An arginine projecting from a helix, with a tryptophan beside it, was the most distinctive residue of the site on the target, a PRC-barrel domain-containing protein. The binder was a nanobody, and each candidate was compared with the reference, the best design up to that point. All structures and binding outcomes described here were computed, not measured.

Target sequence: MVSMLAEITELYDTKVYSDKGILIGAVKDIILDTDEQSIYGLYIENTNQDLVEGGSAISIPFRWIKAVGEIILLKKFPQKVKVPQTKDEI

Starting nanobody: EVQLVESGGGLVQPGGSLRLSCAASGFDSSIPNDIGWVRRAPGKGEELVARLDPYIIYTSYADSVKGRFTISADISKNTAYLQMNSLRVEDTAVYYCARSPVIYIGRGPQFQYWGQGTLVTVSS

A model of the two together, with the target as the first chain:
Amino acid sequence: MVSMLAEITELYDTKVYSDKGILIGAVKDIILDTDEQSIYGLYIENTNQDLVEGGSAISIPFRWIKAVGEIILLKKFPQKVKVPQTKDEI
Amino acid sequence: EVQLVESGGGLVQPGGSLRLSCAASGFDSSIPNDIGWVRRAPGKGEELVARLDPYIIYTSYADSVKGRFTISADISKNTAYLQMNSLRVEDTAVYYCARSPVIYIGRGPQFQYWGQGTLVTVSS
Repeated sequence: MVSMLAEITELYDTKVYSDKGILIGAVKDIILDTDEQSIYGLYIENTNQDLVEGGSAISIPFRWIKAVGEIILLKKFPQKVKVPQTKDEI
Repeated sequence: EVQLVESGGGLVQPGGSLRLSCAASGFDSSIPNDIGWVRRAPGKGEELVARLDPYIIYTSYADSVKGRFTISADISKNTAYLQMNSLRVEDTAVYYCARSPVIYIGRGPQFQYWGQGTLVTVSS
């Protein structure tokens, strides 16, 4: 029975931190799951290149959120997220 | 190549049990993946009955199966399971296992990989 009562506009630009307290990036958008009538997760841009290859934008599921306040804290985050390479051009 | 192969379906009486298995191959184990079981009953749409996120140790179940079904996985065997107890006639469906990366580069996830399905029939 846990719900988050927050204005979506207040979540934009909120900084998101890994479970180790390292800045991942900032919320750019909220992704909805219209089939389940729920929030799927966060779309995060300008990610920390130490954690996300190339600073690529990522989507993470809402279930990974541990706490929401002035910042968002995640339950867990991988040490490095790699971007798949497109090798077929050669 | 990526493959998911379900097994364990069949005919069972109401109140009985079945255990479905989903053997996976061709997945990059360094990428966190959701594991799901989805069923399709005659005349009905798809229903996600169970989800496992092994990276954060998270499970969820449809209300219709809570307390009766249990999703699990054996990471060393690349195999996921659905233990179905106290089966009812309304559980009759084709059951599919599915997988998808948990973290997407860019926007918007869907289950990306699906098995062929295994039929479960619950009847007297």

Residues were numbered sequentially along each chain, not by an antibody scheme, and all mutations were in the binder. Initially, its CDR1 and CDR2 loops gathered around target R63, W64 and K76 to P78, while CDR3 ran along the target strand containing S59.

## Candidate 1

I103→Q with G106→W rendered the binder neither more nor less potent in prediction. In CDR3, glutamine gave up a hydrophobic patch (target I58, I60, W64, F77, P78 and V81) for a backbone hydrogen bond to target S59. Tryptophan lost glycine's backbone bonds but leaned on target Y43. The pose shifted and binder Y104 reached part of the patch, perhaps compensating.

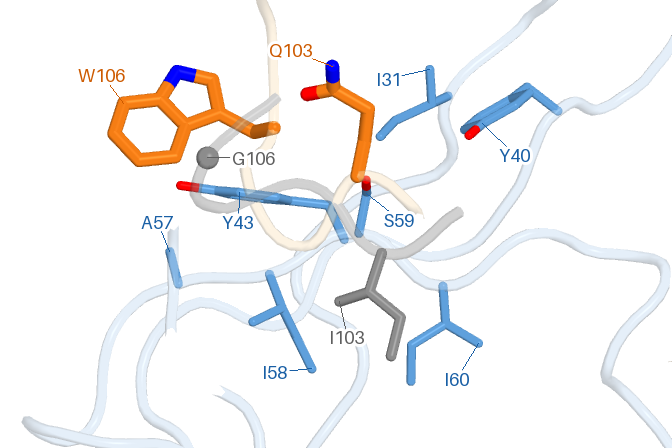
I103→Q and G106→W are shown near target Y43, I58 and S59, with old side chains gray, new ones orange and target residues blue. Dashes in these pictures mark polar contacts in a single prediction; the description keeps to bonds found in a majority of the models.

## Candidate 2

Introduced into CDR2, I56→E was a setback for predicted binding. Isoleucine had rested against target R63, W64 and K76, and the variant could not be placed reliably. Despite the two positive neighbours, this spot apparently suited a nonpolar group better than a carboxylate.

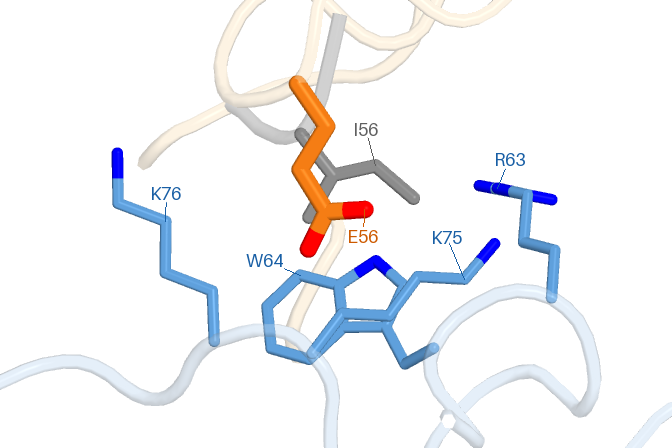
I56→E is overlaid on the reference pose beside target R63, W64 and K76.

## Candidate 3

Predicted affinity for D53→F with I105→L was compromised, and no dependable pose emerged. In CDR2, D53 had formed a salt bridge with target R63 and a hydrogen bond to W64, neither of which phenylalanine could supply. Binder I105 had only grazed the target, making the lost aspartate the likelier cause.

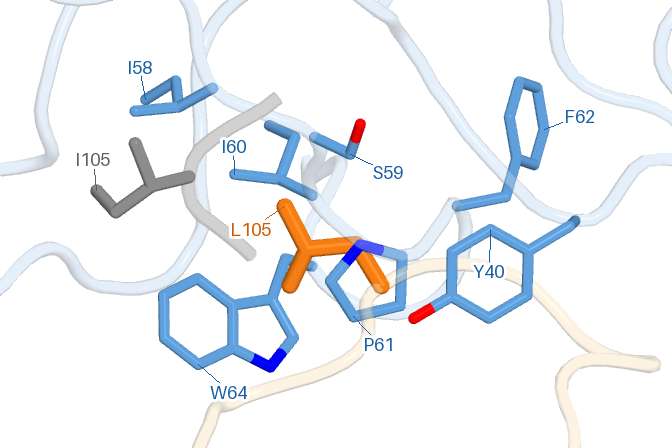
I105→L is overlaid on the reference pose near target I58 and S59.

## Candidate 4

I103→L with Y104→F left modelled potency about the same. Leucine kept most of the hydrophobic patch, though not target I58 or V81. Phenylalanine preserved the backbone pairing with target S59 and added contact with Y40, so these conservative changes may have balanced out.

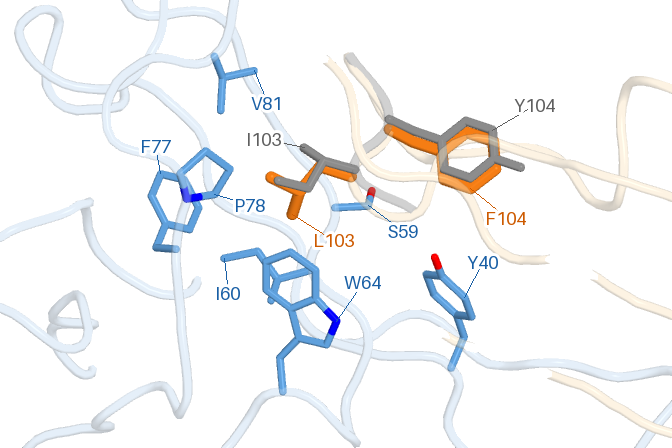
I103→L and Y104→F are shown with target Y40, S59 and W64.

## Candidate 5

Introduced together, D34→W and R107→M set predicted binding back and left the pose uncertain. Both removed salt bridges, from D34 in CDR1 to target R63 and from R107 in CDR3 to target D29. Uncharged replacements could restore neither, although their separate costs were unresolved.

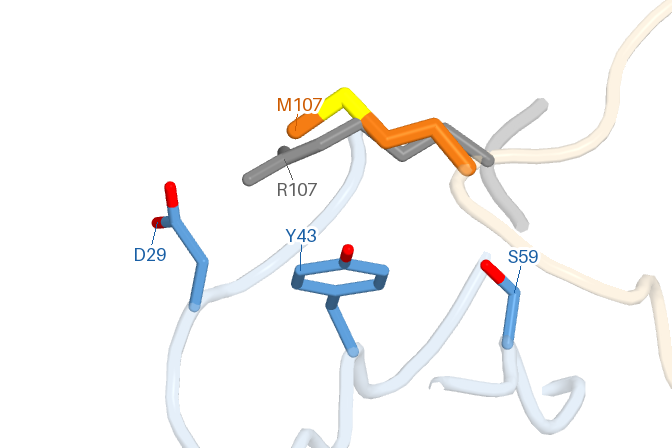
R107→M is shown near target D29 and Y43.

## Candidate 6

Computed affinity for Y58→D with Y104→R was improved, and this candidate became the reference. In CDR2, aspartate still lay against target R63, plausibly with a more suitable charge. Arginine retained the backbone pairing with target S59, and binder I105 gained contact with target S56. Neither mutation could be credited alone.

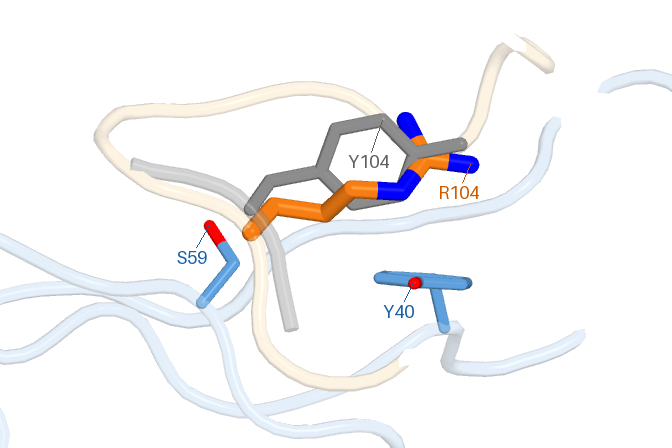
Y104→R is shown beside target Y40 and S59.

## Candidate 7

P32→I with I105→Y made no clear difference to predicted potency and was not kept. In CDR1, isoleucine only brushed target P78, where proline had sat closely, while tyrosine reached target V83 as well as S56. Gains at the periphery may have been offset by losses, including the bond from binder G106 to target A57.

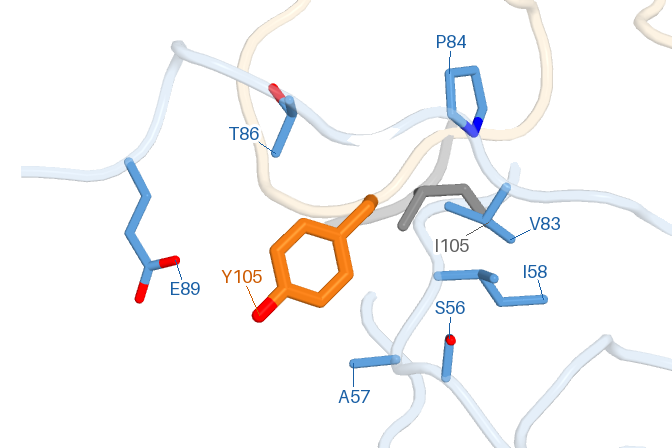
I105→Y is shown with target S56 and V83.

## Candidate 8

In this binder, D28→W with I103→W was a large setback for predicted binding, with no trustworthy pose. D28 in CDR1 had scarcely reached target K82, whereas I103 had occupied the hydrophobic patch. Tryptophan may have been too bulky there, although the pair was not separated.

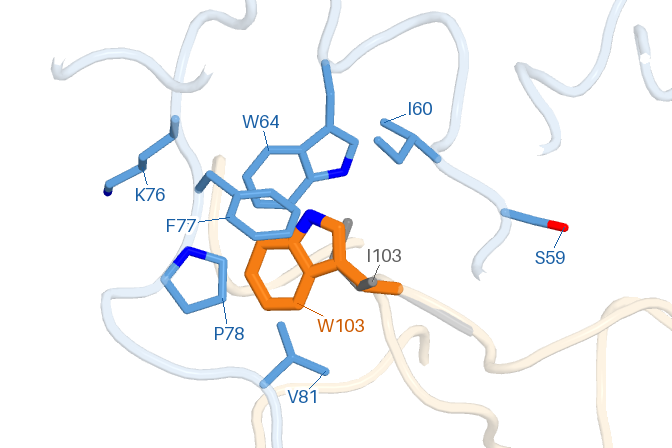
I103→W is shown among target I60, W64, F77 and P78.

## Candidate 9

Modelled affinity for R107→P was essentially unaltered. Proline lost the salt bridge to target D29 and the contact with Y43, and neighbouring binder G106 lost backbone hydrogen bonds. This edge of the interface therefore seemed to contribute little net strength, and the reference stood.

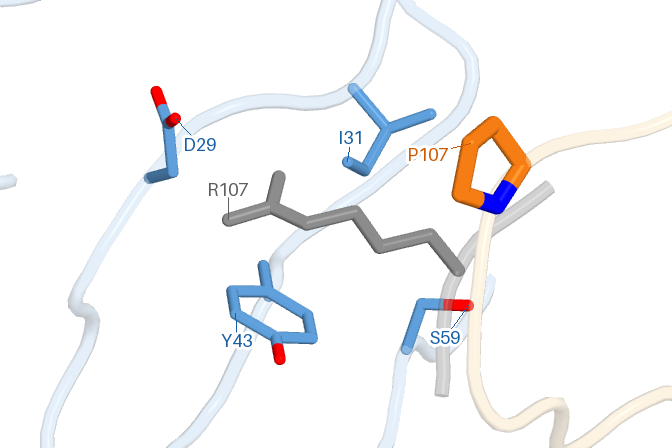
R107→P is shown near target D29 and Y43.

## Candidate 10

F111→W rendered the binder more potent in prediction and was carried forward. Neither aromatic residue at this CDR3 position touched the target consistently, and binder I105 lost contact with target S56. The contacts did not explain the gain.

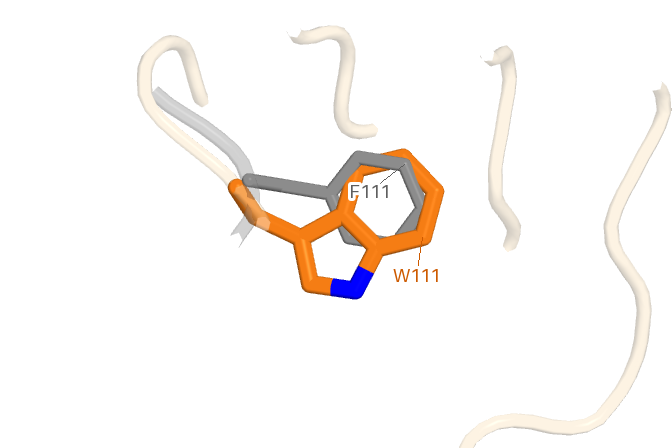
F111→W is shown with no target residue close enough to draw.

## Candidate 11

Introduced jointly, I56→Q and R104→I were a severe setback for computed binding, and the variant had no reliable placement. Glutamine put a polar amide where isoleucine had met target R63, W64 and K76. Binder R104 had lain against target Y40 and paired with the S59 backbone, so either loop could have been responsible.

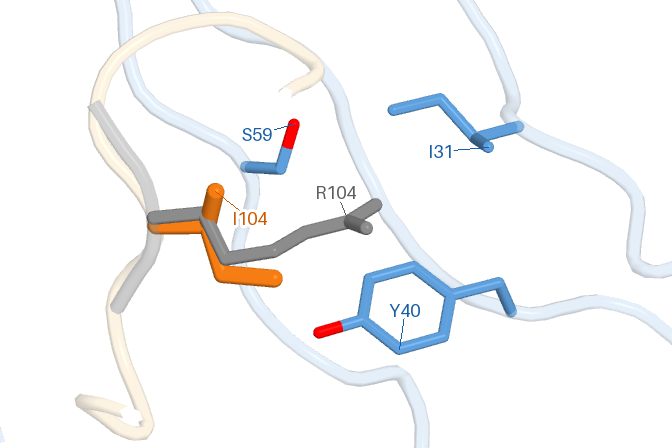
R104→I is shown near target Y40 and S59.

## Candidate 12

Predicted affinity for D34→F with D53→R was heavily compromised. Both salt-bridge partners of target R63 were removed, and one became positive in a region where binder R51 already presented a like charge. Repulsion was a plausible cause, though no credible pose was available to support it.

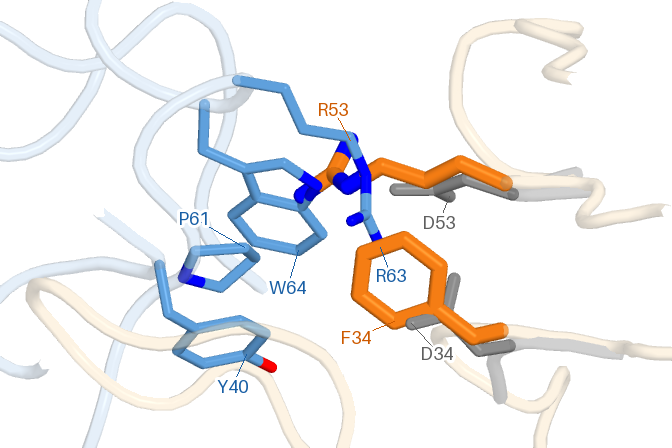
D34→F and D53→R are overlaid on the reference pose around target R63 and W64.

## Candidate 13

D53→W with Y55→W made the binder far less potent as modelled. Binder W53 still touched target R63 but lacked the salt bridge and the hydrogen bond to W64. Binder W55 kept its packing but lost the backbone bond to target K76. The bridge from binder D34 to target R63 also disappeared, and a new one from D58 apparently could not compensate.

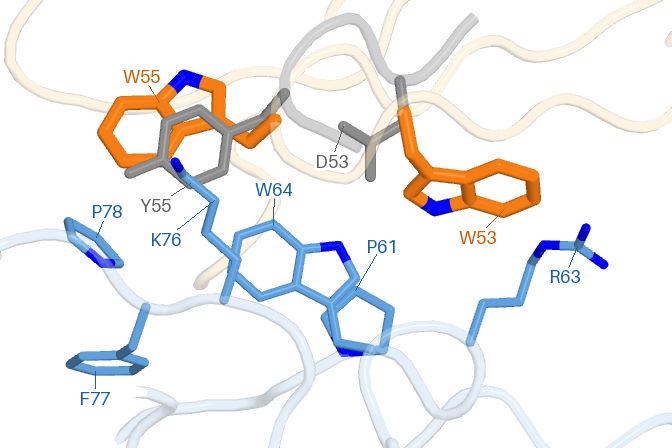
D53→W and Y55→W are shown with target R63, W64 and K76.

## Candidate 14

On its own, Y55→L was a setback for predicted binding. Leucine in CDR2 still met target W64 but lost both the packing and the backbone hydrogen bond with K76. New contacts elsewhere did not make up the difference, suggesting that tyrosine's reach and flat ring mattered.

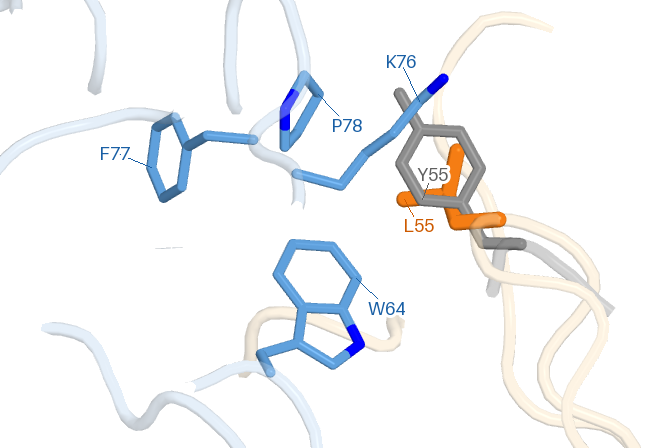
Y55→L is shown beside target W64 and K76.

## Candidate 15

Expected affinity for R107→H was about unchanged, and arginine was retained. Histidine gave up the salt bridge to target D29 but stayed against Y43 and hydrogen-bonded to it. As with proline, the bridge appeared dispensable, which pointed to D34→W as the likelier liability in candidate 5.

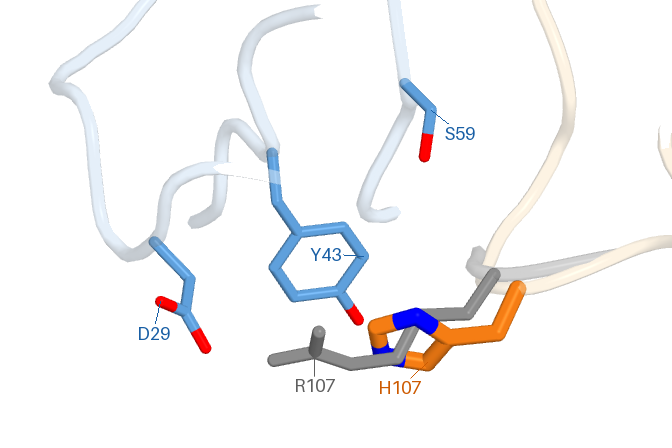
R107→H is shown with target D29 and Y43.

## Candidate 16

I56→L with G106→H rendered the binder much less potent in prediction. Leucine kept isoleucine's partners and added target K75, while histidine lost glycine's backbone bonds to target A57 and S59. Because those bonds had been lost harmlessly in candidates 1 and 9, the contacts did not fully explain the drop.

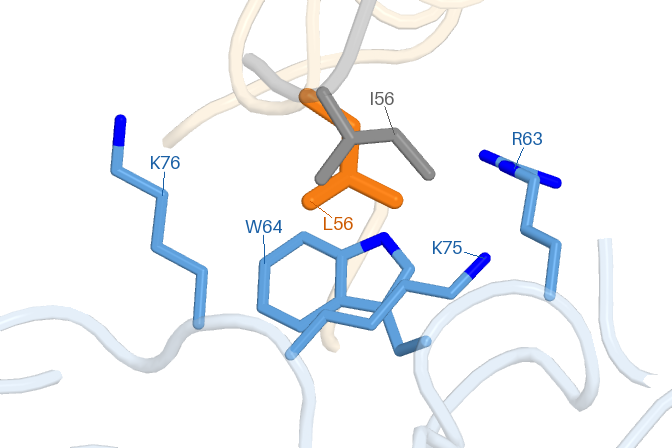
I56→L is shown among target R63, W64, K75 and K76.

## Candidate 17

Introduced into this binder, I57→G with I103→V was an improvement for predicted binding and gave the new reference. Position 57 in CDR2 made no lasting target contact before or after, and the smaller valine held all of the hydrophobic patch except target F77. Hydrogen bonds appeared from binder Y55 to the target F77 backbone and from binder R104 to target Y40. Either mutation might have let the loops settle better.

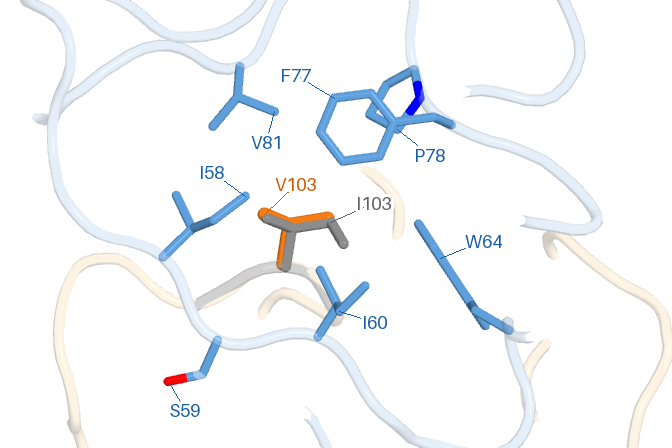
I103→V is shown against target I58, I60, W64 and V81.

## Candidate 18

Computed affinity for I56→W was severely compromised. Tryptophan met target K75 instead of R63, W64 and K76, and adjacent binder Y55 lost its hydrogen bonds to target K76 and F77. The large ring probably did not fit isoleucine's space and disturbed its neighbour.

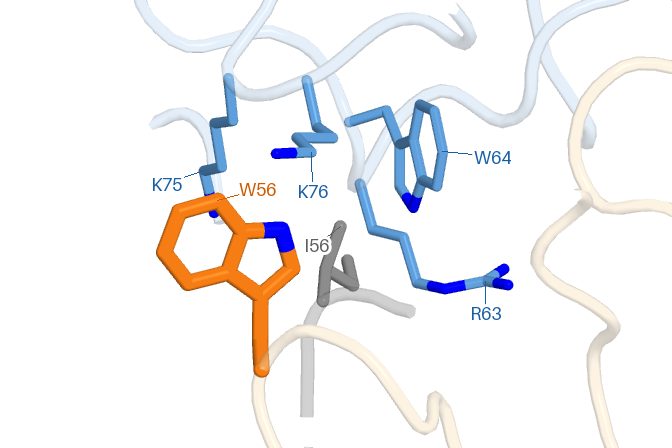
I56→W is shown near target R63, W64, K75 and K76.

## Candidate 19

V103→M with R104→I lowered the binder's predicted potency. Methionine left target I58 and I60 and took over the backbone pairing with S59, while isoleucine met target V83 and P84, abandoning arginine's bond to Y40. Binder G106 and R107 also lost polar contacts, suggesting that CDR3 had slipped along the strand.

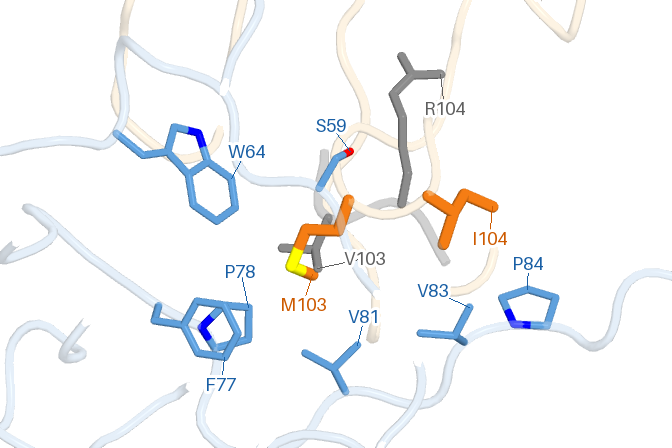
V103→M and R104→I are shown with target S59, W64, V83 and P84.

## The resulting design

Candidate 17 was the best overall, carrying I57→G, Y58→D, I103→V, Y104→R and F111→W. Its predicted binding ranked far above that of the start, although its interface was modelled with only moderate confidence.

Final sequence: EVQLVESGGGLVQPGGSLRLSCAASGFDSSIPNDIGWVRRAPGKGEELVARLDPYIGDTSYADSVKGRFTISADISKNTAYLQMNSLRVEDTAVYYCARSPVVRIGRGPQWQYWGQGTLVTVSS

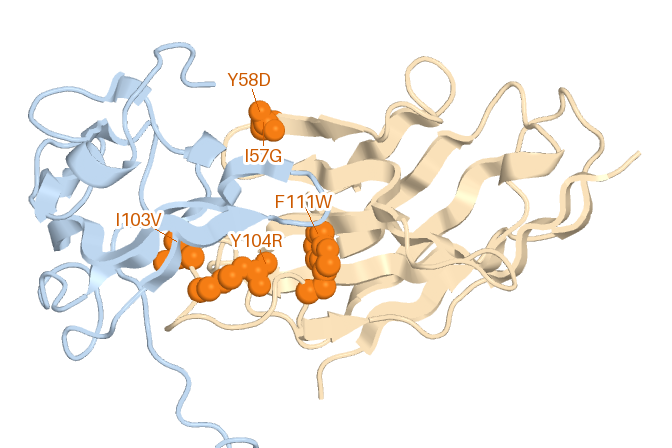
The whole final complex is shown with the target pale blue, the binder pale orange and side chains that differ from the start as orange spheres.

The predictions favored acidic binder residues around target R63: D34 and D53 as salt-bridge partners, and possibly D58. Beside target W64 and K76, they favored tyrosine at binder position 55 and isoleucine at 56. Every candidate that altered position 34, 53, 55 or 56 fared worse, although only the last two were mutated alone.

In CDR3, they favored a compact aliphatic residue at 103 on the hydrophobic patch, and backbone pairing between position 104 and target S59, which tyrosine, phenylalanine and arginine all maintained. Tryptophan at 111 helped for reasons unseen in the contacts, while 107 tolerated losing its charge. The changes to avoid were removal of the acids facing target R63, polar or bulky residues at binder position 56 and, on the evidence of paired mutations only, tryptophan at 103 or isoleucine at 104.